The target was a glyoxalase/fosfomycin resistance/dioxygenase domain-containing protein from Paenibacillaceae: MINIFQRIDCNFIPVSSLNESTKWYIDVFGCSFVWKEEAGYVALNVSNEIEAGKSANAMLGHAMITLVESEDFNPLCFIKNGIKHPFMNFYTTDIERAHLLLIEKGVTVDPIVDEGNLKYFNFIELNGHHMGVCSF

The starting design was a 72-residue helical minibinder: GDAEKAADMDELVELIVNNANAMERYTLEEKQDYVREQPLMAMTFVGVSDELHEKYMGRLEEILAELAEAAQ

Structure prediction before any mutation:
Amino acid sequence: MINIFQRIDCNFIPVSSLNESTKWYIDVFGCSFVWKEEAGYVALNVSNEIEAGKSANAMLGHAMITLVESEDFNPLCFIKNGIKHPFMNFYTTDIERAHLLLIEKGVTVDPIVDEGNLKYFNFIELNGHHMGVCSF
Amino acid sequence: GDAEKAADMDELVELIVNNANAMERYTLEEKQDYVREQPLMAMTFVGVSDELHEKYMGRLEEILAELAEAAQ
């Protein structure tokens, strides 16, 4: 076959406290458990479709977030035009509600940018990682 | 210890129940399935003793009944 990979299975997110970060991701993003490994890994489903989440690895195109407990890491981001750019980007069906909920949870969020057919904003999650959100 | 693990479990169960209650597009059965599965995963994550496991299995039955009552 032309492609050797069928999907992105997850994004690895380094965290300083697996216990604290797992609770935060469940509370703030509404994530749910998929699996865990004793060596400091927790796989979470970010989808709000419970049927899909029960077998998230079998649901095509839906990447999990896998939290990885790490003693030392840099915030996930890269530089574009002199500005820190998010390393990963979420899609939401209701960006205004997502923005408000993150603010209510005390998350550092940027204002929503409206480009007509695309709305987006960036935020910084618990461990200092730069993340984006879009709606279209 | 068990006291710290029980505190972790109480917090996780509260967060899980809050998420279940916010699931606007889901049936009662789907919310109940979520509440059955997610606390079991949380117990594995926390590494609870057999005693705590039994305690939270009893708590789950209460939560499932509360979800059914709220849906009426």

The site centred on the target's helix from Leu18 to Asp27 and its strand from Ser32 to Trp35, with Asn48 to Glu51 on one flank. The binder's first helix lay against the target helix, where its Asp8 and Glu11 formed salt bridges with target Lys23. Its second helix followed the strand, with Gln38 hydrogen-bonded to the backbone of target Phe33, and the intervening loop reached the flank.

All structures and outcomes here were computed, and none was measured in an assay. Each mutant was compared with the parent, the best design up to that point.

## Mutant 1: Leu15→Tyr

Leu15, in the binder's first helix, rested against target Lys23 and Asp27. All told, the Leu15→Tyr mutant was predicted to bind more weakly. It could not be placed reliably on the target, but a phenol ring may have been too bulky between the helices.

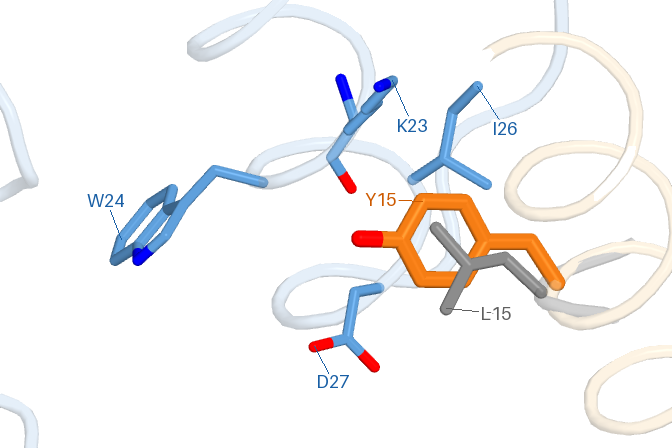
Leu15→Tyr overlaid on the parent's pose, with the old side chain gray, the new one orange, and target Lys23, Trp24, Ile26 and Asp27 blue. In every panel, a dashed line is a polar contact in that particular model; the text follows the consensus of the predictions, so the two can differ.

## Mutant 2: Tyr26→His

Tyr26, in the binder's loop, lay against target Asn48 and Glu49 and hydrogen-bonded to the backbone from Asn48 to Ile50. When Tyr26→His was introduced, predicted binding held steady, and the parent was kept. Histidine only grazed Asn48 and Glu49, and binder Phe45 lost touch with target Lys36, so the tyrosine's hydrogen bonds seemed to be worth little.

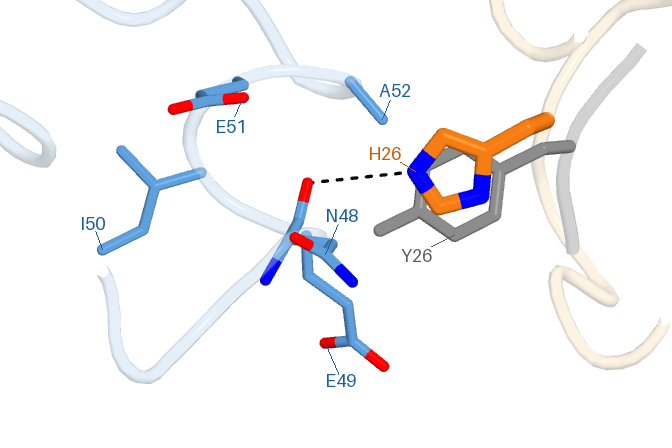
Tyr26→His beside target Asn48, Glu49 and Ile50.

## Mutant 3: Met23→Ser

Met23, in the same binder loop, had no lasting contact with the target. The bottom line on Met23→Ser was poorer predicted binding. No dependable complex emerged, and the contacts did not explain the loss, though serine may have been too short to support the loop.

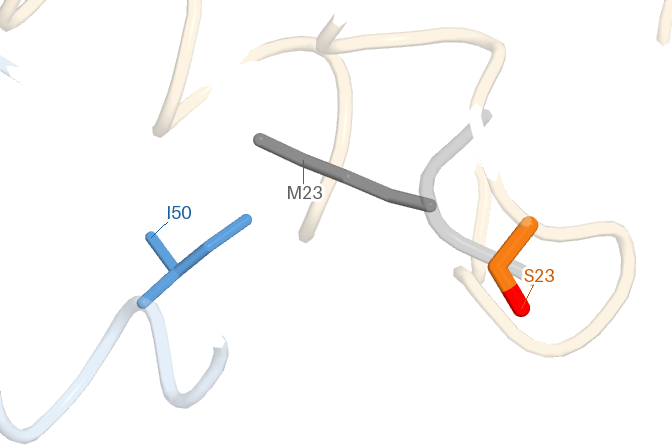
Met23→Ser overlaid on the parent's pose, near target Ile50.

## Mutant 4: Leu12→Phe

Leu12, in the binder's first helix, leaned on target Lys23. In the prediction, the Leu12→Phe mutant looked like a worse binder than the parent. Its position on the target was uncertain. Since the side chain stayed hydrophobic, the ring's size or shape was the likely problem.

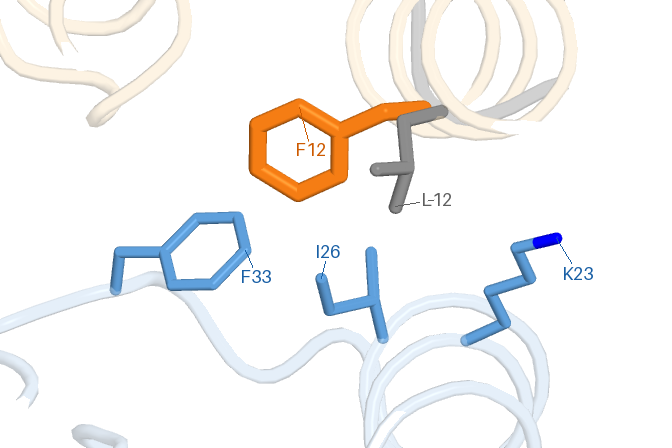
Leu12→Phe overlaid on the parent's pose, with target Lys23, Ile26 and Phe33.

## Mutant 5: Leu12→Glu

This replacement put a carboxylate where binder Leu12 met target Lys23. With Leu12→Glu, the binder's modelled hold loosened. No arrangement was trustworthy enough to show new contacts. Taken with the phenylalanine result, this suggested that the position needed a modest nonpolar side chain, despite the positive charge nearby.

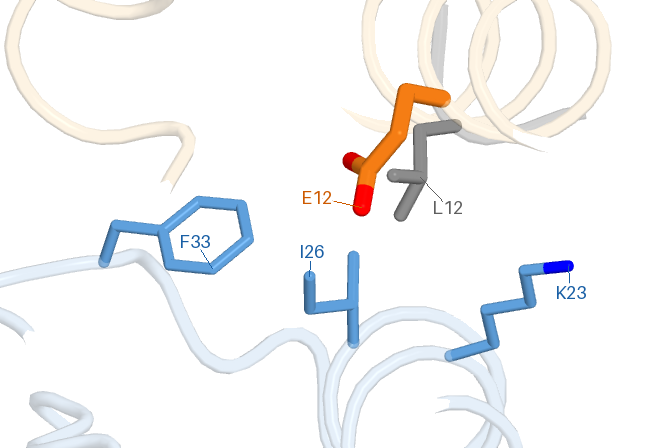
Leu12→Glu superimposed on the parent's pose, with target Lys23, Ile26 and Phe33.

## Mutant 6: Tyr26→Phe

Here Tyr26→Phe removed the hydroxyl from the binder residue that hydrogen-bonded to the target backbone at Asn48 to Ile50. Computed binding was unaffected, and tyrosine stayed. The new ring still lay against target Asn48 but made no hydrogen bonds, which again implied that they were dispensable.

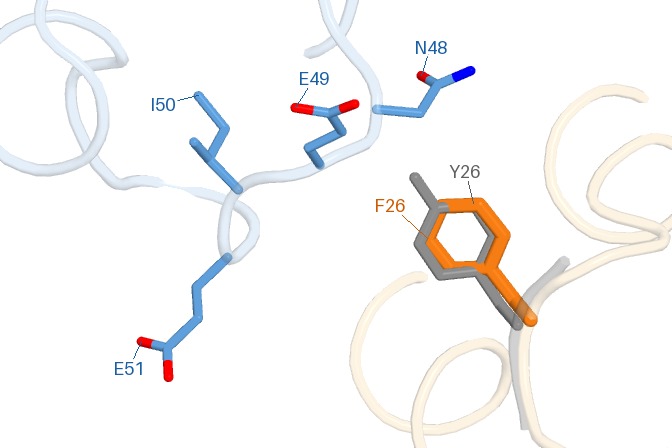
Tyr26→Phe beside target Asn48, Glu49, Ile50 and Glu51.

## Mutant 7: Leu15→Phe

Phenylalanine took the place of binder Leu15, which sat against target Lys23 and Asp27. Overall, the Leu15→Phe mutant was expected to bind more weakly. As with tyrosine, no well-defined complex resulted, suggesting that the ring was unwelcome with or without a hydroxyl.

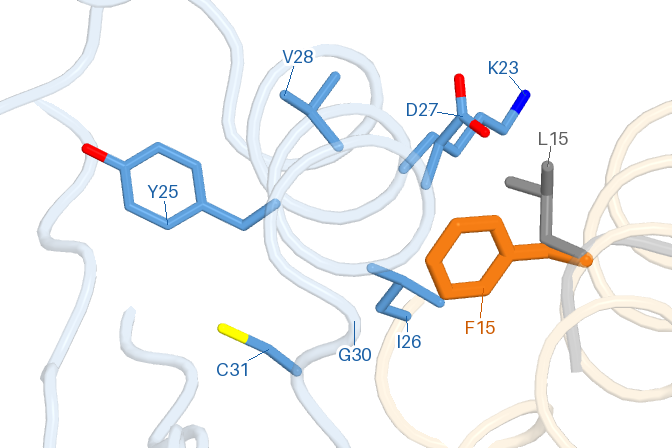
Leu15→Phe overlaid on the parent's pose, near target Lys23, Ile26, Asp27 and Gly30.

## Mutant 8: Asn19→Ala

Asn19 of the binder's first helix hydrogen-bonded to the backbone of target Ile26 and touched Gly30. When Asn19→Ala went into the parent, predicted binding declined. The mutant had no reliable placement. A methyl group cannot replace the amide's hydrogen bond, which probably helped keep the helices in register.

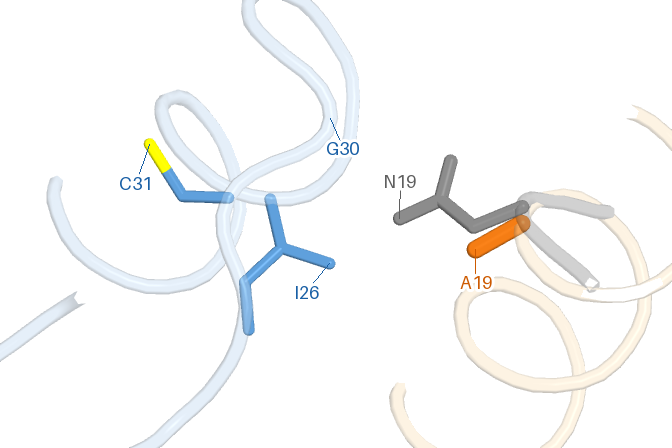
Asn19→Ala superimposed on the parent's pose, with target Ile26, Gly30 and Cys31.

## Mutant 9: Arg25→Leu

Arg25 sat in the binder's loop without a regular partner on the target. For Arg25→Leu, the computed verdict was poorer binding. The complex was too uncertain to interpret, and no direct contact accounted for the result. The loop may have preferred a polar or positive residue here.

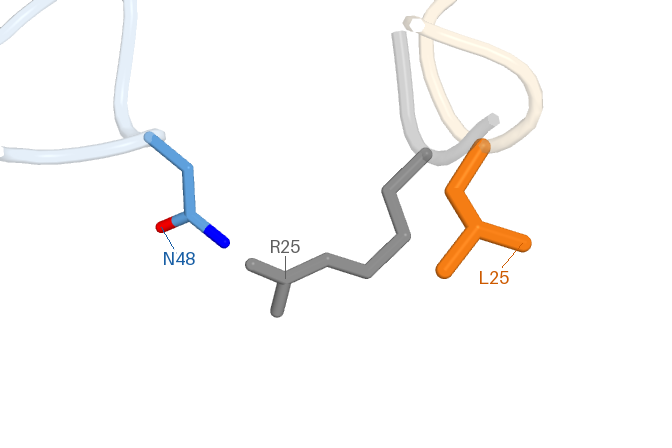
Arg25→Leu overlaid on the parent's pose, near target Asn48.

## Mutant 10: Phe45→Thr

Phe45, in the binder's second helix, nestled among target Leu18, Asn19, Thr22, Phe33, Lys36 and Val42. As modelled, the Phe45→Thr mutant looked like a weaker binder than the parent. It found no convincing position, presumably because a small, partly polar side chain could not fill this largely hydrophobic pocket.

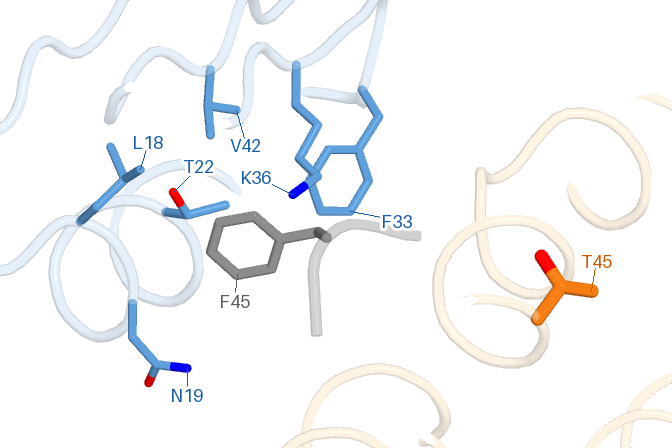
Phe45→Thr overlaid on the parent's pose, among target Leu18, Thr22, Phe33 and Val42.

## Mutant 11: Asn18→Glu

Asn18, in the binder's first helix, made no persistent contact with the target. With Asn18→Glu, the predicted grip loosened. No secure placement was obtained. Repulsion from nearby target Asp27 was a plausible cause, though the contacts could not establish it.

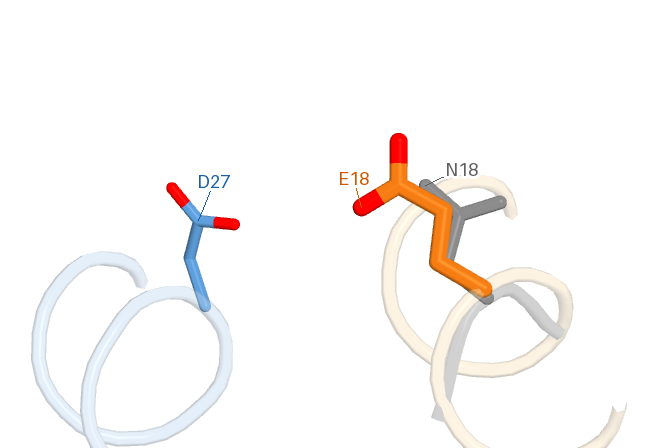
Asn18→Glu superimposed on the parent's pose, near target Asp27.

## Mutant 12: Met23→Lys

Here Met23→Lys put a long, positive side chain at a binder loop position that had no stable target contact. Predicted binding was greatly enhanced, and this mutant became the parent. The new lysine hydrogen-bonded to target Asn48, and binder Tyr34 gained a hydrogen bond to target Ser32, while binder Tyr26 gave up its contacts with target Glu49 and its packing against Asn48. Unlike serine, lysine kept methionine's reach, and its charged tip may have helped the loop and second helix settle against the target.

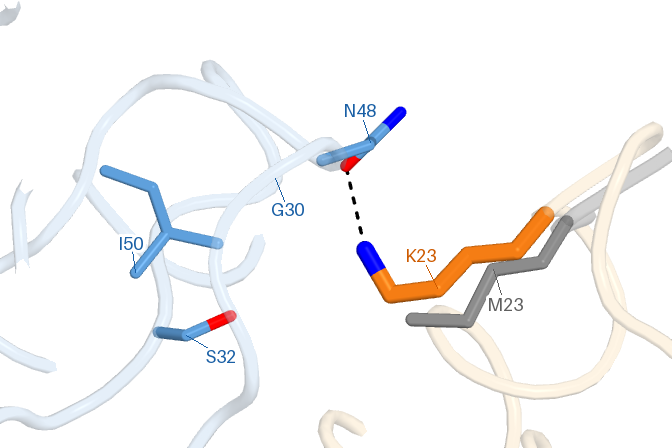
Met23→Lys with target Gly30, Ser32, Asn48 and Ile50.

## Mutant 13: Glu54→Ala

Glu54 lay in the binder's third helix, away from the target. All told, the Glu54→Ala mutant was predicted to bind no differently, and it was not carried forward. Alanine made no contact either. The hydrogen bond from binder Lys23 to target Asn48 disappeared without evident cost, so that bond alone probably did not explain the lysine's benefit.

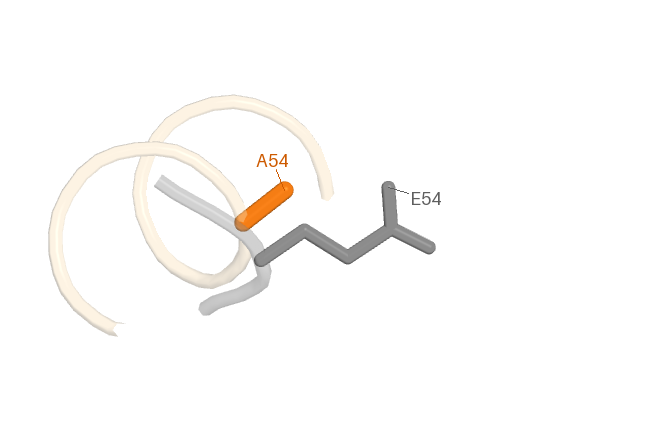
Glu54→Ala, with no target residue close enough to be drawn.

## Mutant 14: Thr44→Glu

Thr44, in the binder's second helix, only brushed target Lys36. When Thr44→Glu was introduced, predicted binding improved, and the replacement joined Met23→Lys in the parent. The glutamate made just a glancing contact with target Glu37, which did not explain the gain. It may have felt the charge of target Lys36 at a distance, or suited the helix better than a β-branched threonine.

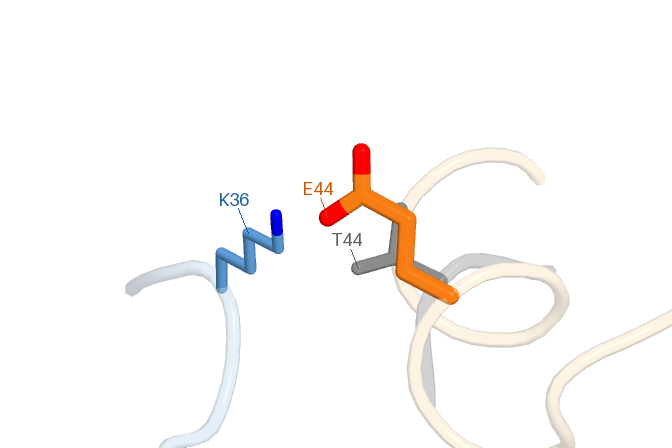
Thr44→Glu beside target Lys36.

## Mutant 15: Leu15→Tyr in a later parent

Binder Leu15 still rested against target Lys23 and Asp27. The bottom line on Leu15→Tyr in this background was far poorer predicted binding. Once more the mutant could not be positioned with any certainty, so the gains elsewhere had apparently made no room for a ring.

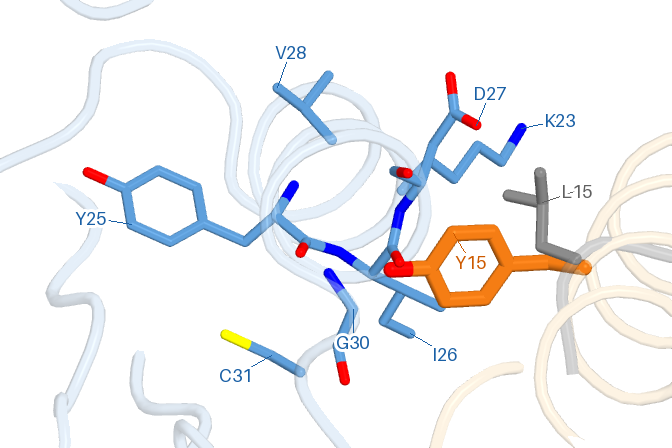
Leu15→Tyr overlaid on the later parent's pose, near target Lys23, Ile26, Asp27 and Gly30.

## Mutant 16: Leu15→Gln

A flexible, polar side chain replaced the binder leucine lying against target Lys23 and Asp27. By computation, the Leu15→Gln mutant looked like a worse binder than the parent. Glutamine still met Asp27, but both it and binder Asp8 lost their packing against target Lys23, while binder Phe45 picked up target Lys36. With the aromatic replacements, this suggested that leucine's shape and nonpolar surface both mattered.

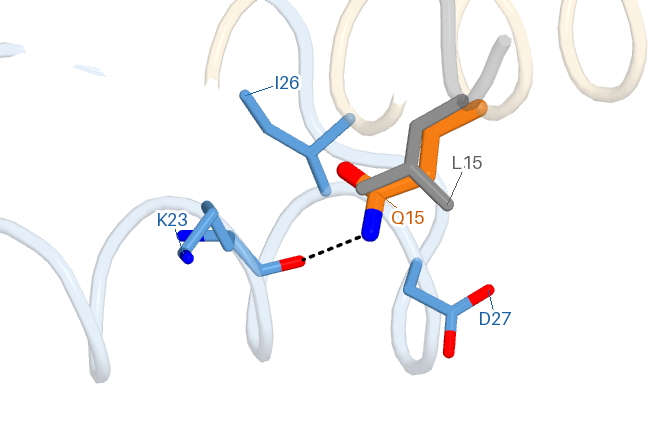
Leu15→Gln with target Lys23, Ile26 and Asp27.

## Mutant 17: Pro39→Ile

Pro39 sat within the binder's second helix and had no consistent contact with the target. With Pro39→Ile, the modelled hold tightened, and the mutant became the parent. Isoleucine did not engage the target either. Binder Tyr26 gained packing against target Ile50, whereas binder Asn19, Met41 and Ala42 lost theirs against target Gly30, Val34 and Phe33, respectively. These shifts gave no clear explanation, but removing a proline restores a backbone NH, which may have steadied the helix carrying Gln38 and Phe45.

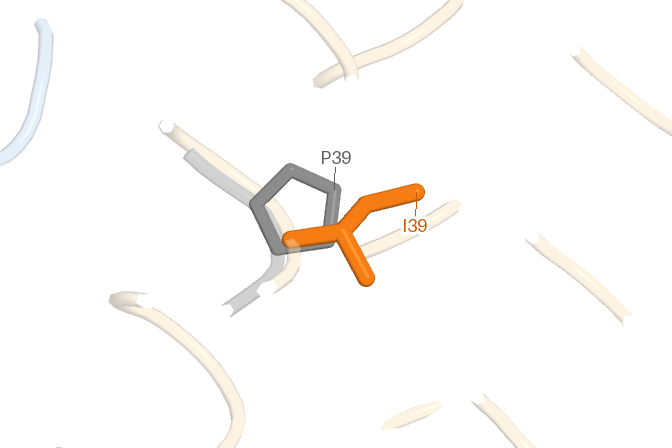
Pro39→Ile, with no target residue near enough to be shown.

## Mutant 18: Glu30→Trp

Here Glu30→Trp replaced a residue of the binder's second helix that lay against target Ile50. Predicted binding was diminished, and glutamate stayed. Tryptophan only skimmed target Asn48 and Ile50, although binder Asn19 recovered its contact with target Gly30. The rigid indole probably could not lie against Ile50 as the slimmer glutamate had.

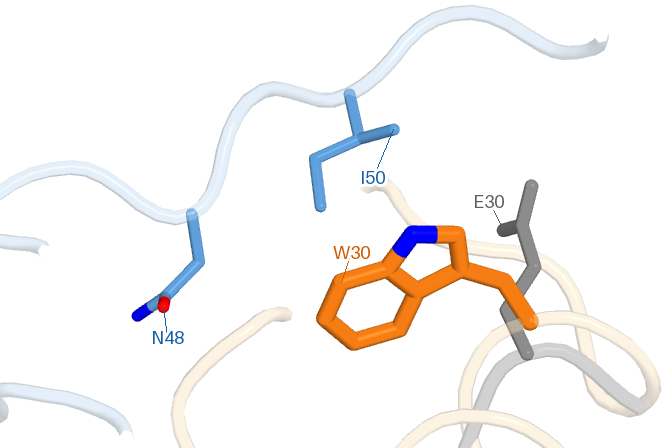
Glu30→Trp beside target Asn48 and Ile50.

## The best design and what the target wanted

The best design carried Met23→Lys/Pro39→Ile/Thr44→Glu. Its interface was modelled with confidence, and it was predicted to bind far better than the starting design.

Its sequence was: GDAEKAADMDELVELIVNNANAKERYTLEEKQDYVREQILMAMEFVGVSDELHEKYMGRLEEILAELAEAAQ

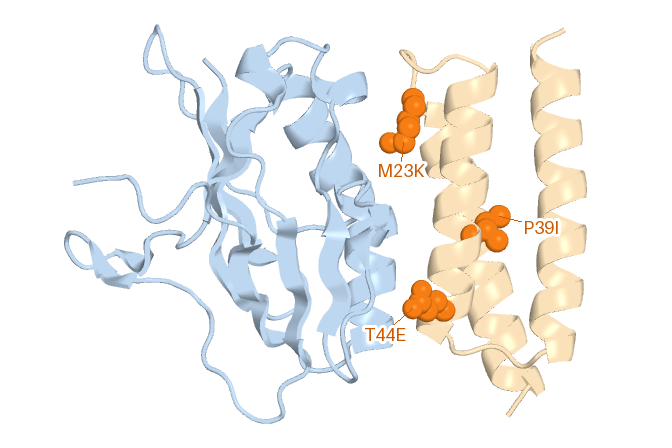
The whole final complex, with the target pale blue, the binder pale orange and the side chains that differ from the start as orange spheres.

Along the target helix, the predictions favored leucines at binder positions 12 and 15, both against target Lys23, and an asparagine at 19 to bond to the backbone of target Ile26. In the pocket lined by target Leu18, Thr22, Phe33 and Val42, they favored the large hydrophobic ring of binder Phe45. Binder Asp8 and Glu11 kept their salt bridges, and Tyr34, Gln38 and Met41 covered the target strand, but none of these was varied.

The predicted gains all came from binder positions with little or no initial contact: a long, positive lysine at 23, isoleucine in place of the helical proline at 39, and glutamate at 44. Position 26 tolerated other rings despite its hydrogen bonds, and 54 tolerated alanine.

In the binder, the predictions argued against aromatic or polar replacements at 12 and 15, small side chains at 19, 23 and 45, glutamate at 18, leucine at 25 and tryptophan at 30. They favored keeping the closely fitted centre of the interface while adjusting the loop and helix around it.